Designing a minibinder against a Paenibacillus DUF3221 domain-containing protein

The site on this target, a DUF3221 domain-containing protein from Paenibacillus, posed a problem of mixed chemistry. It offered a helix rich in aliphatic, aromatic and methionine side chains, with a charged lysine among them. A binder had to cover that greasy surface while giving its polar groups suitable partners.

Target sequence: MKQSGTGERVLKKIIAAWLFMCMLTACTGPTSGGGDITILDKQLIGSTYWIVAEKTHSKEEGPVKIKVDNENTWNLLEVGRTYLSTYSYKSLDKGAKLLSVRHINEGQSATK

Starting minibinder, 77 residues: GPYHLSNLAGFGSENEARNFIRNIAENGDEEAARNGRKGLLMFEDLLEIAKGDKPYEQRMAAITLQQLVRVLKAKYA

This is the structural model for those sequences.
Amino acid sequence: MKQSGTGERVLKKIIAAWLFMCMLTACTGPTSGGGDITILDKQLIGSTYWIVAEKTHSKEEGPVKIKVDNENTWNLLEVGRTYLSTYSYKSLDKGAKLLSVRHINEGQSATK
Amino acid sequence: GPYHLSNLAGFGSENEARNFIRNIAENGDEEAARNGRKGLLMFEDLLEIAKGDKPYEQRMAAITLQQLVRVLKAKYA
Repeated sequence: MKQSGTGERVLKKIIAAWLFMCMLTACTGPTSGGGDITILDKQLIGSTYWIVAEKTHSKEEGPVKIKVDNENTWNLLEVGRTYLSTYSYKSLDKGAKLLSVRHINEGQSATK
Repeated sequence: GPYHLSNLAGFGSENEARNFIRNIAENGDEEAARNGRKGLLMFEDLLEIAKGDKPYEQRMAAITLQQLVRVLKAKYA
């Protein structure tokens, strides 16, 4: 027995919802960034630790604001220093979250 | 059989989930508001199907509804 048109409409609604969700997840864009960053400023806003950093090799893109969840990590980061880092974000306008950070040029020391 | 919506992606009720989506539609920026309005229409359509009397359609709609709320919560919460 052939099904009614009601079943077809239900299937179309379910498919449309899944297509909508795919569009929403694709529009969240890349979730990670990284590379050499130079710390421009450190900010404690409320109970949230932030750094303001510029991408050392892409300074024209402007600074990024990165949340640091670990207070000890935030305390050890130095304004003016460059670090190799990774961070995640939904939109850079809303800030990013630090995933990892470490020193660069570990085997070299500056005598000046 | 009875349909249970006790865990819509962490919301305690259909009304709480609906109000979250409505808030996106009414108070979001232009893009969020557009997606919130679309999401709200889909929420109501899926909810109606999930409360219907056809077991396969109920199950598919319930799964889809949970995922819709989860995706919207992840993007706009």

All structures and binding outcomes described here were predicted by computation, and none was measured.

At the start, binder helices 2 and 3 lay against the target helix. Binder M42, L68, V71 and L72 covered a patch formed by target A16, A17, F20, M21 and L24. Binder D45 made a salt bridge with target K13, and binder T64 hydrogen-bonded to target W18. Each trial altered the best design so far, called the reference, and was compared with it.

Trial 1. Changing K to N at position 38 and M to W at position 60 was predicted to be harmless, though no improvement. Binder residue 38, in helix 2, rested against target F20 either way, and the tryptophan in helix 3 only grazed target I14, as methionine had. The extra bulk found no new partner, and the starting design remained the reference.

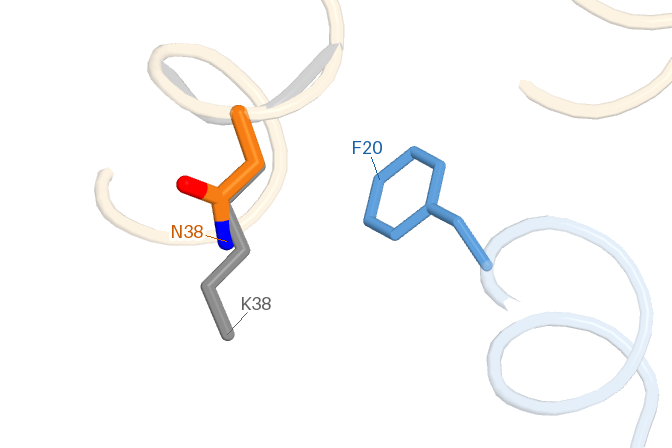
K to N at binder position 38 beside target F20, with the old side chain gray, the new one orange and target residues blue. These views use one predicted model apiece and draw its polar contacts as dashes; the text counts only contacts that most of the models share.

Trial 2. With N to R at position 35 and M to I at position 42, both in helix 2, the design was predicted to bind better. Binder N35 had touched target F20 and L24, whereas arginine lay against M23, L24 and C27, perhaps helped by its long aliphatic stem. Binder I42 kept target A17 and F20 but left A16. The binder shifted, taking its K75 off target L24 and bringing its F11 to target H57 and its N23 to target L84 and the S85 backbone. Both changes were carried forward.

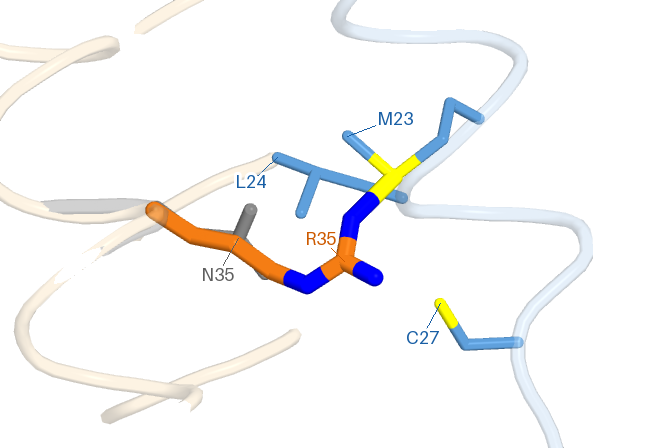
N to R at binder position 35, with target M23, L24 and C27.

Trial 3. A to V at position 17 and K to Q at position 38 were predicted to be tolerated, and the reference stood. Binder position 17, in helix 1, had no lasting contact in either form. Binder Q38 still leaned on target F20, suggesting that this contact needed no positive charge.

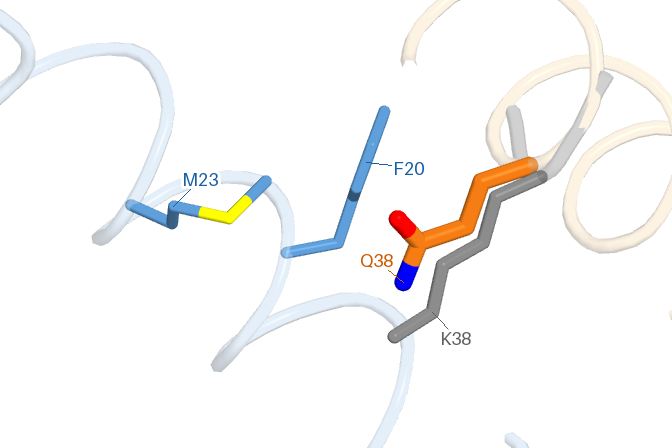
K to Q at binder position 38, with target F20 and M23.

Trial 4. F to E at position 11 and I to L at position 42 were predicted to be harmful and were dropped. Binder L42 added target A16 to its neighbors, but the glutamate in the loop lost the phenylalanine's contact with target H57. The binder moved, and its N23 and I24 left the target strands. Those losses may have outweighed the local gain.

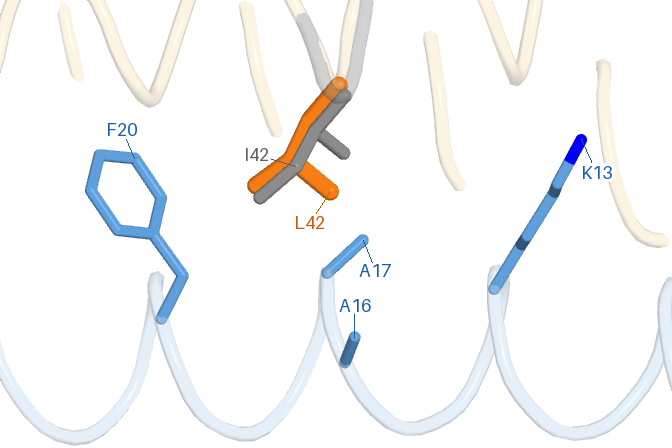
I to L at binder position 42, with target K13, A16, A17 and F20.

Trial 5. E to D at position 16 and T to I at position 64 were predicted to be severely damaging and were discarded. No reliable bound arrangement emerged. Binder E16 had only brushed target H57, while T64 had hydrogen-bonded to target W18. Isoleucine has no hydroxyl for that bond, making it the likelier cause, though it was not tested alone.

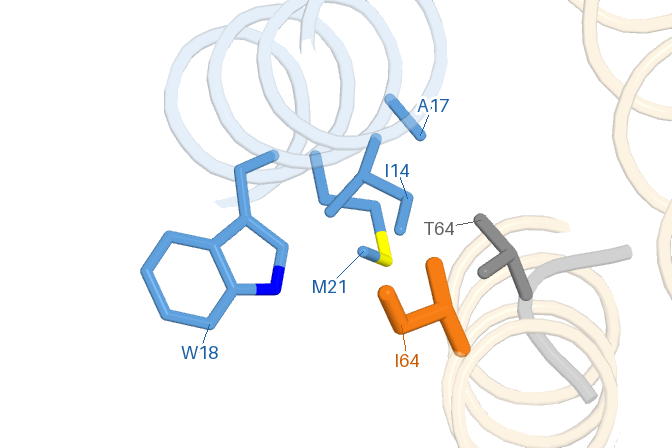
T to I at binder position 64, with target I14, A17, W18 and M21.

Trial 6. A variant with R to Q at position 35 and K to Q at position 38 was predicted to bind worse and was set aside. Binder Q35 kept target L24 but lost M23 and C27. The binder shifted, returning its K75 to target L24 and disengaging its F11 and N23. Since Q38 had been tolerated in trial 3, losing the arginine probably mattered more.

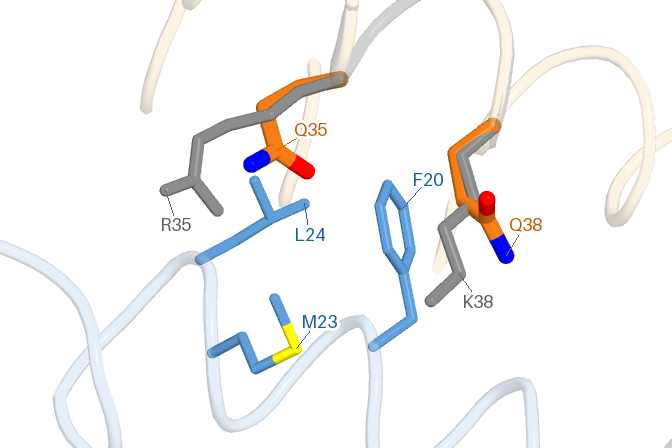
R to Q at binder position 35 and K to Q at position 38, with target F20, M23 and L24.

Trial 7. F to N at position 20 and I to Y at position 24, both in helix 1, were predicted to be harmful and were not kept. Binder F20 had skimmed target G34 and G35, and binder I24 had rested on G34. Neither replacement held a contact, although binder N27 gained target S100. Glycines leave the backbone exposed, and that flat surface may have suited the original nonpolar pair.

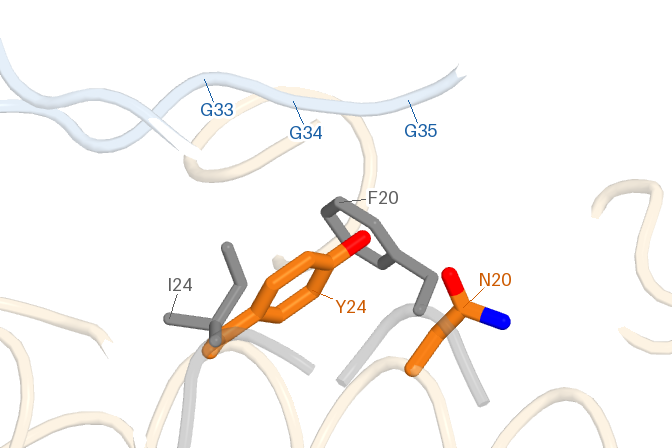
I to Y at binder position 24 and F to N at position 20, with target G33, G34 and G35.

Trial 8. L to Y at position 46 and A to K at position 77 were predicted to be very damaging, leaving the reference unchanged. The variant could not be placed with confidence. Binder L46 had sat against target A17, and the backbone of binder A77 had hydrogen-bonded to target K55 and Y87. Crowding by tyrosine and repulsion between lysines were both plausible causes.

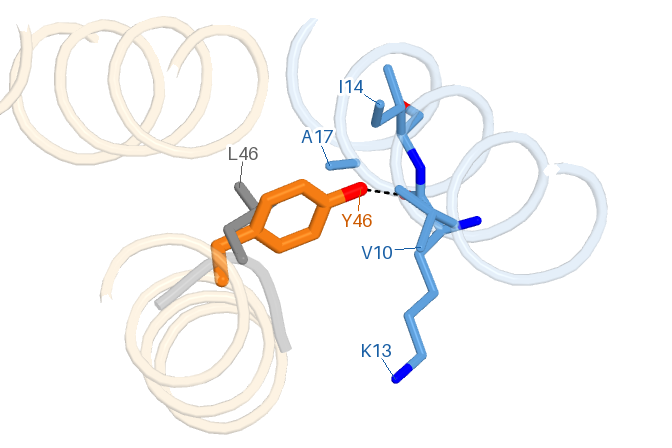
L to Y at binder position 46, with target V10, K13, I14 and A17.

Trial 9. After F to L at position 11 and E to D at position 57, the design was predicted to bind worse and was dropped. Binder D57 still touched target V10, but binder L11 lost target H57, and binder N23 and I24 slipped off the strands. The resemblance to trial 4 suggested that the aromatic ring helped hold this orientation.

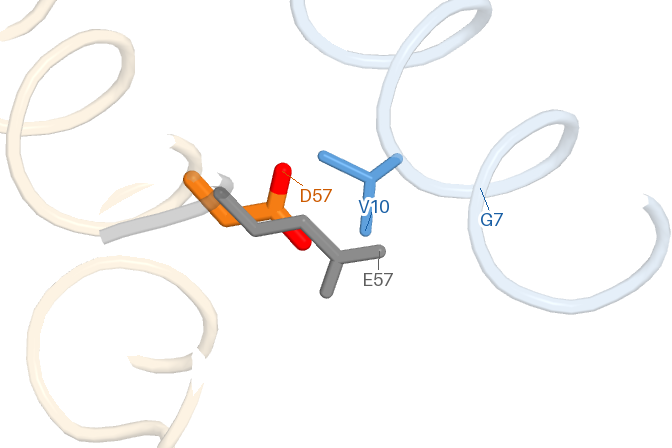
E to D at binder position 57, with target G7 and V10.

Trial 10. L to F at position 68 and Y to F at position 76, both in helix 3, were predicted to be advantageous and entered the reference. Binder residue 68 still met target F20 and M21, while residue 76 kept target L24 and a backbone hydrogen bond to target G34. The unchanged contacts did not explain the gain, though fuller nonpolar burial was possible.

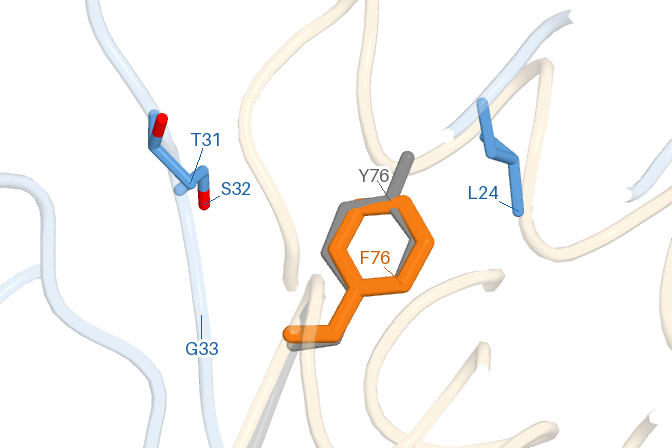
Y to F at binder position 76, with target L24, T31, S32 and G33.

Trial 11. K to Q at position 38 and G to A at position 39 were predicted to be harmful and were not adopted. Binder Q38 stayed on target F20, and A39 now pressed on that ring, which glycine had hardly reached. Binder R35 and L72 lost target L24, and binder N27 no longer lay against target T86. Given the earlier tolerance of Q38, the added methyl may have wedged the helices apart.

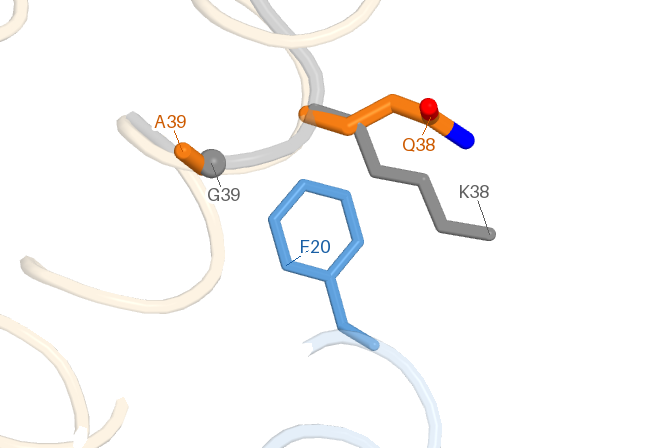
K to Q at binder position 38 and G to A at position 39, with target F20.

Trial 12. Y to D at position 56, V to I at position 71, A to R at position 74 and A to S at position 77 were together predicted to be helpful. Binder S77 hydrogen-bonded to target S58 and, through its backbone, to K55, where alanine had by then made only glancing contact. Binder D56 brushed target S4 to T6, which tyrosine had not, and neighboring E57 gained target T6 and the G7 backbone. Binder I71 kept target M21 but lost L24, and position 74 stayed out of contact. The new polar bonds offered a likely explanation, but no change was isolated. All four were carried forward.

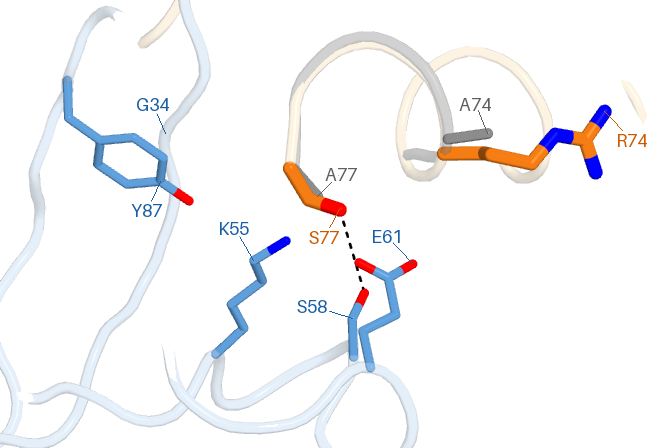
A to S at binder position 77 and A to R at position 74, with target G34, K55, S58, E61 and Y87.

Trial 13. F to P at position 11 and N to L at position 27 were predicted to be highly damaging and were rejected. No trustworthy complex formed in the model. Binder N27 had hydrogen-bonded to target R102 and, through its backbone, to T86. Leucine lacked the polar side chain, while proline removed the ring facing target H57 and may have distorted the loop.

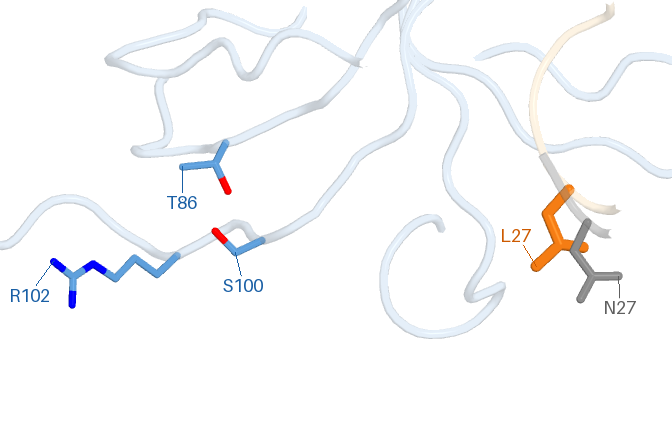
N to L at binder position 27, with target T86, S100 and R102.

Trial 14. Combining R to Q at position 35, G to A at position 39, F to L at position 68 and S to A at position 77 gave a design predicted to bind far worse, so the reference held. Binder Q35 and L68 kept their partners, and A39 again pressed on target F20. Binder A77 lost the bond to target S58, and binder E57 lost target T6 and G7. Several penalties may have added up.

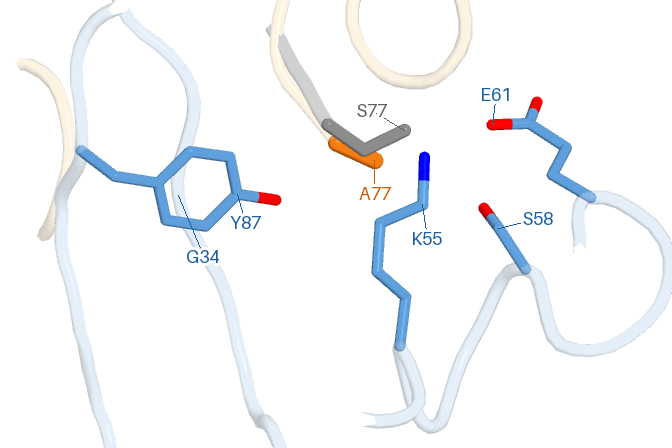
S to A at binder position 77, with target G34, K55, S58, E61 and Y87.

Trial 15. D to N at position 56 and A to S at position 61 were predicted to be strongly harmful and were discarded. Binder N56 lost the light contact with target S4 to T6, while S61 grazed target I14 as alanine had. The binder shifted, and its F11, F20 and I24 lost their partners. The faint local contacts did not account for so large an effect.

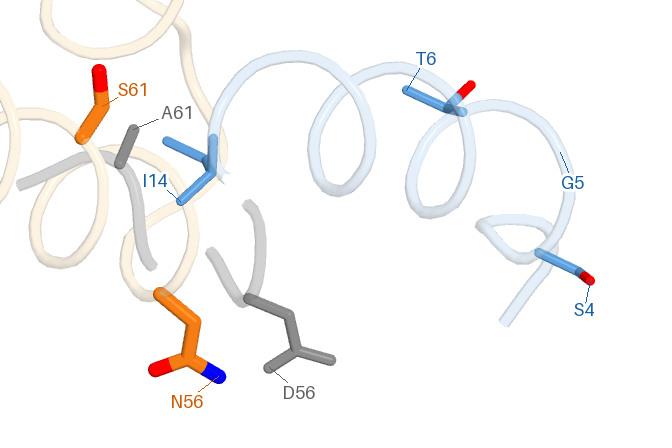
D to N at binder position 56 and A to S at position 61, with target S4, G5, T6 and I14.

Trial 16. With F to Y at position 76 and S to D at position 77, the design was predicted to bind much worse and was not kept. Binder Y76 scarcely reached target L24 and lost the backbone bond to G34, while binder D77 held neither target K55 nor S58. The binder also shifted. Tyrosine had fitted in earlier references, so suspicion fell on placing a carboxylate at the already negative chain end.

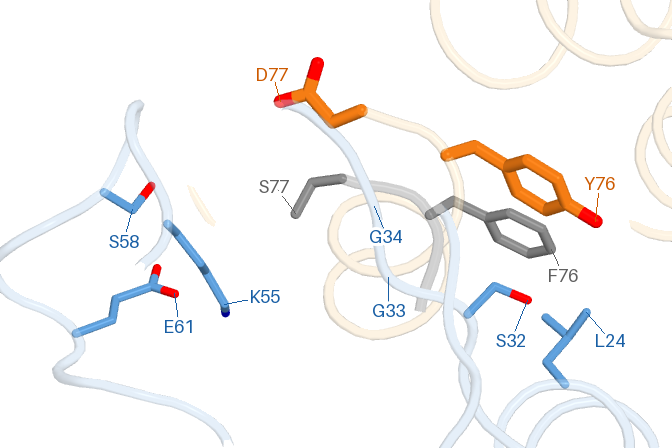
S to D at binder position 77 and F to Y at position 76, with target L24, G34, K55, S58 and E61.

Trial 17. N to M at position 23, D to Q at position 45, E to L at position 57 and M to T at position 60 were predicted to be severely damaging and were dropped. No dependable placement was found. The changes removed the side chains that had bonded to target K13 and the backbones of S85 and G7, and shortened one lying on target T6 and I14. Their effects could not be separated.

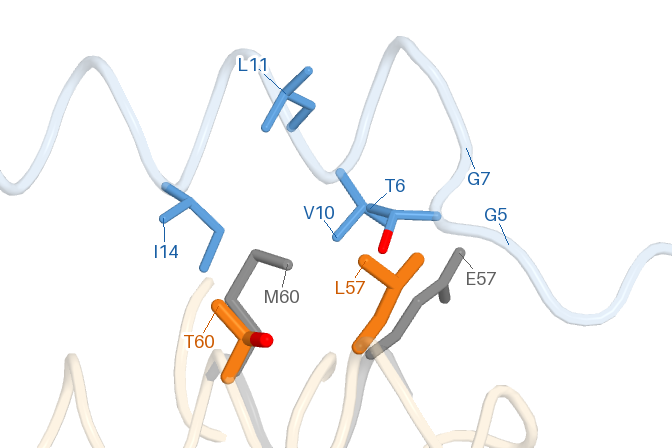
E to L at binder position 57 and M to T at position 60, with target T6, G7, V10 and I14.

The best design was the one from trial 12, which also carried the changes of trials 2 and 10. It was predicted to bind far better than the start, with a confidently modelled interface.

Final sequence: GPYHLSNLAGFGSENEARNFIRNIAENGDEEAARRGRKGLLIFEDLLEIAKGDKPDEQRMAAITLQQFVRILKRKFS

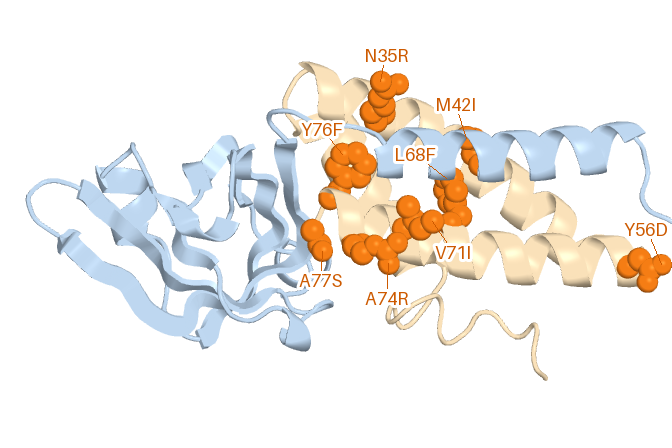
The final complex, with the target pale blue, the binder pale orange and side chains that differ from the start as orange spheres.

Against this target, the predictions favored nonpolar side chains along the target helix, with binder I42, L46, F68, I71, L72 and F76 covering target A17, F20, M21 and L24, and a long arginine at position 35. They also favored reaching beyond that helix, with an aromatic binder F11 on target H57 and nonpolar binder F20 and I24 over the target glycines. Polar partners completed the interface: binder D45 for target K13, T64 for W18, N27 for R102, S77 for K55 and S58, and N23 and E57 for exposed backbone.

Binder position 38 accepted other polar side chains. Although changes were always tested in groups, the predictions argued against adding bulk at binder positions 39 and 46, putting a charged side chain at 77, altering D56 and A61 together, removing the ring at 11, or trading hydrogen-bonding side chains for greasy ones.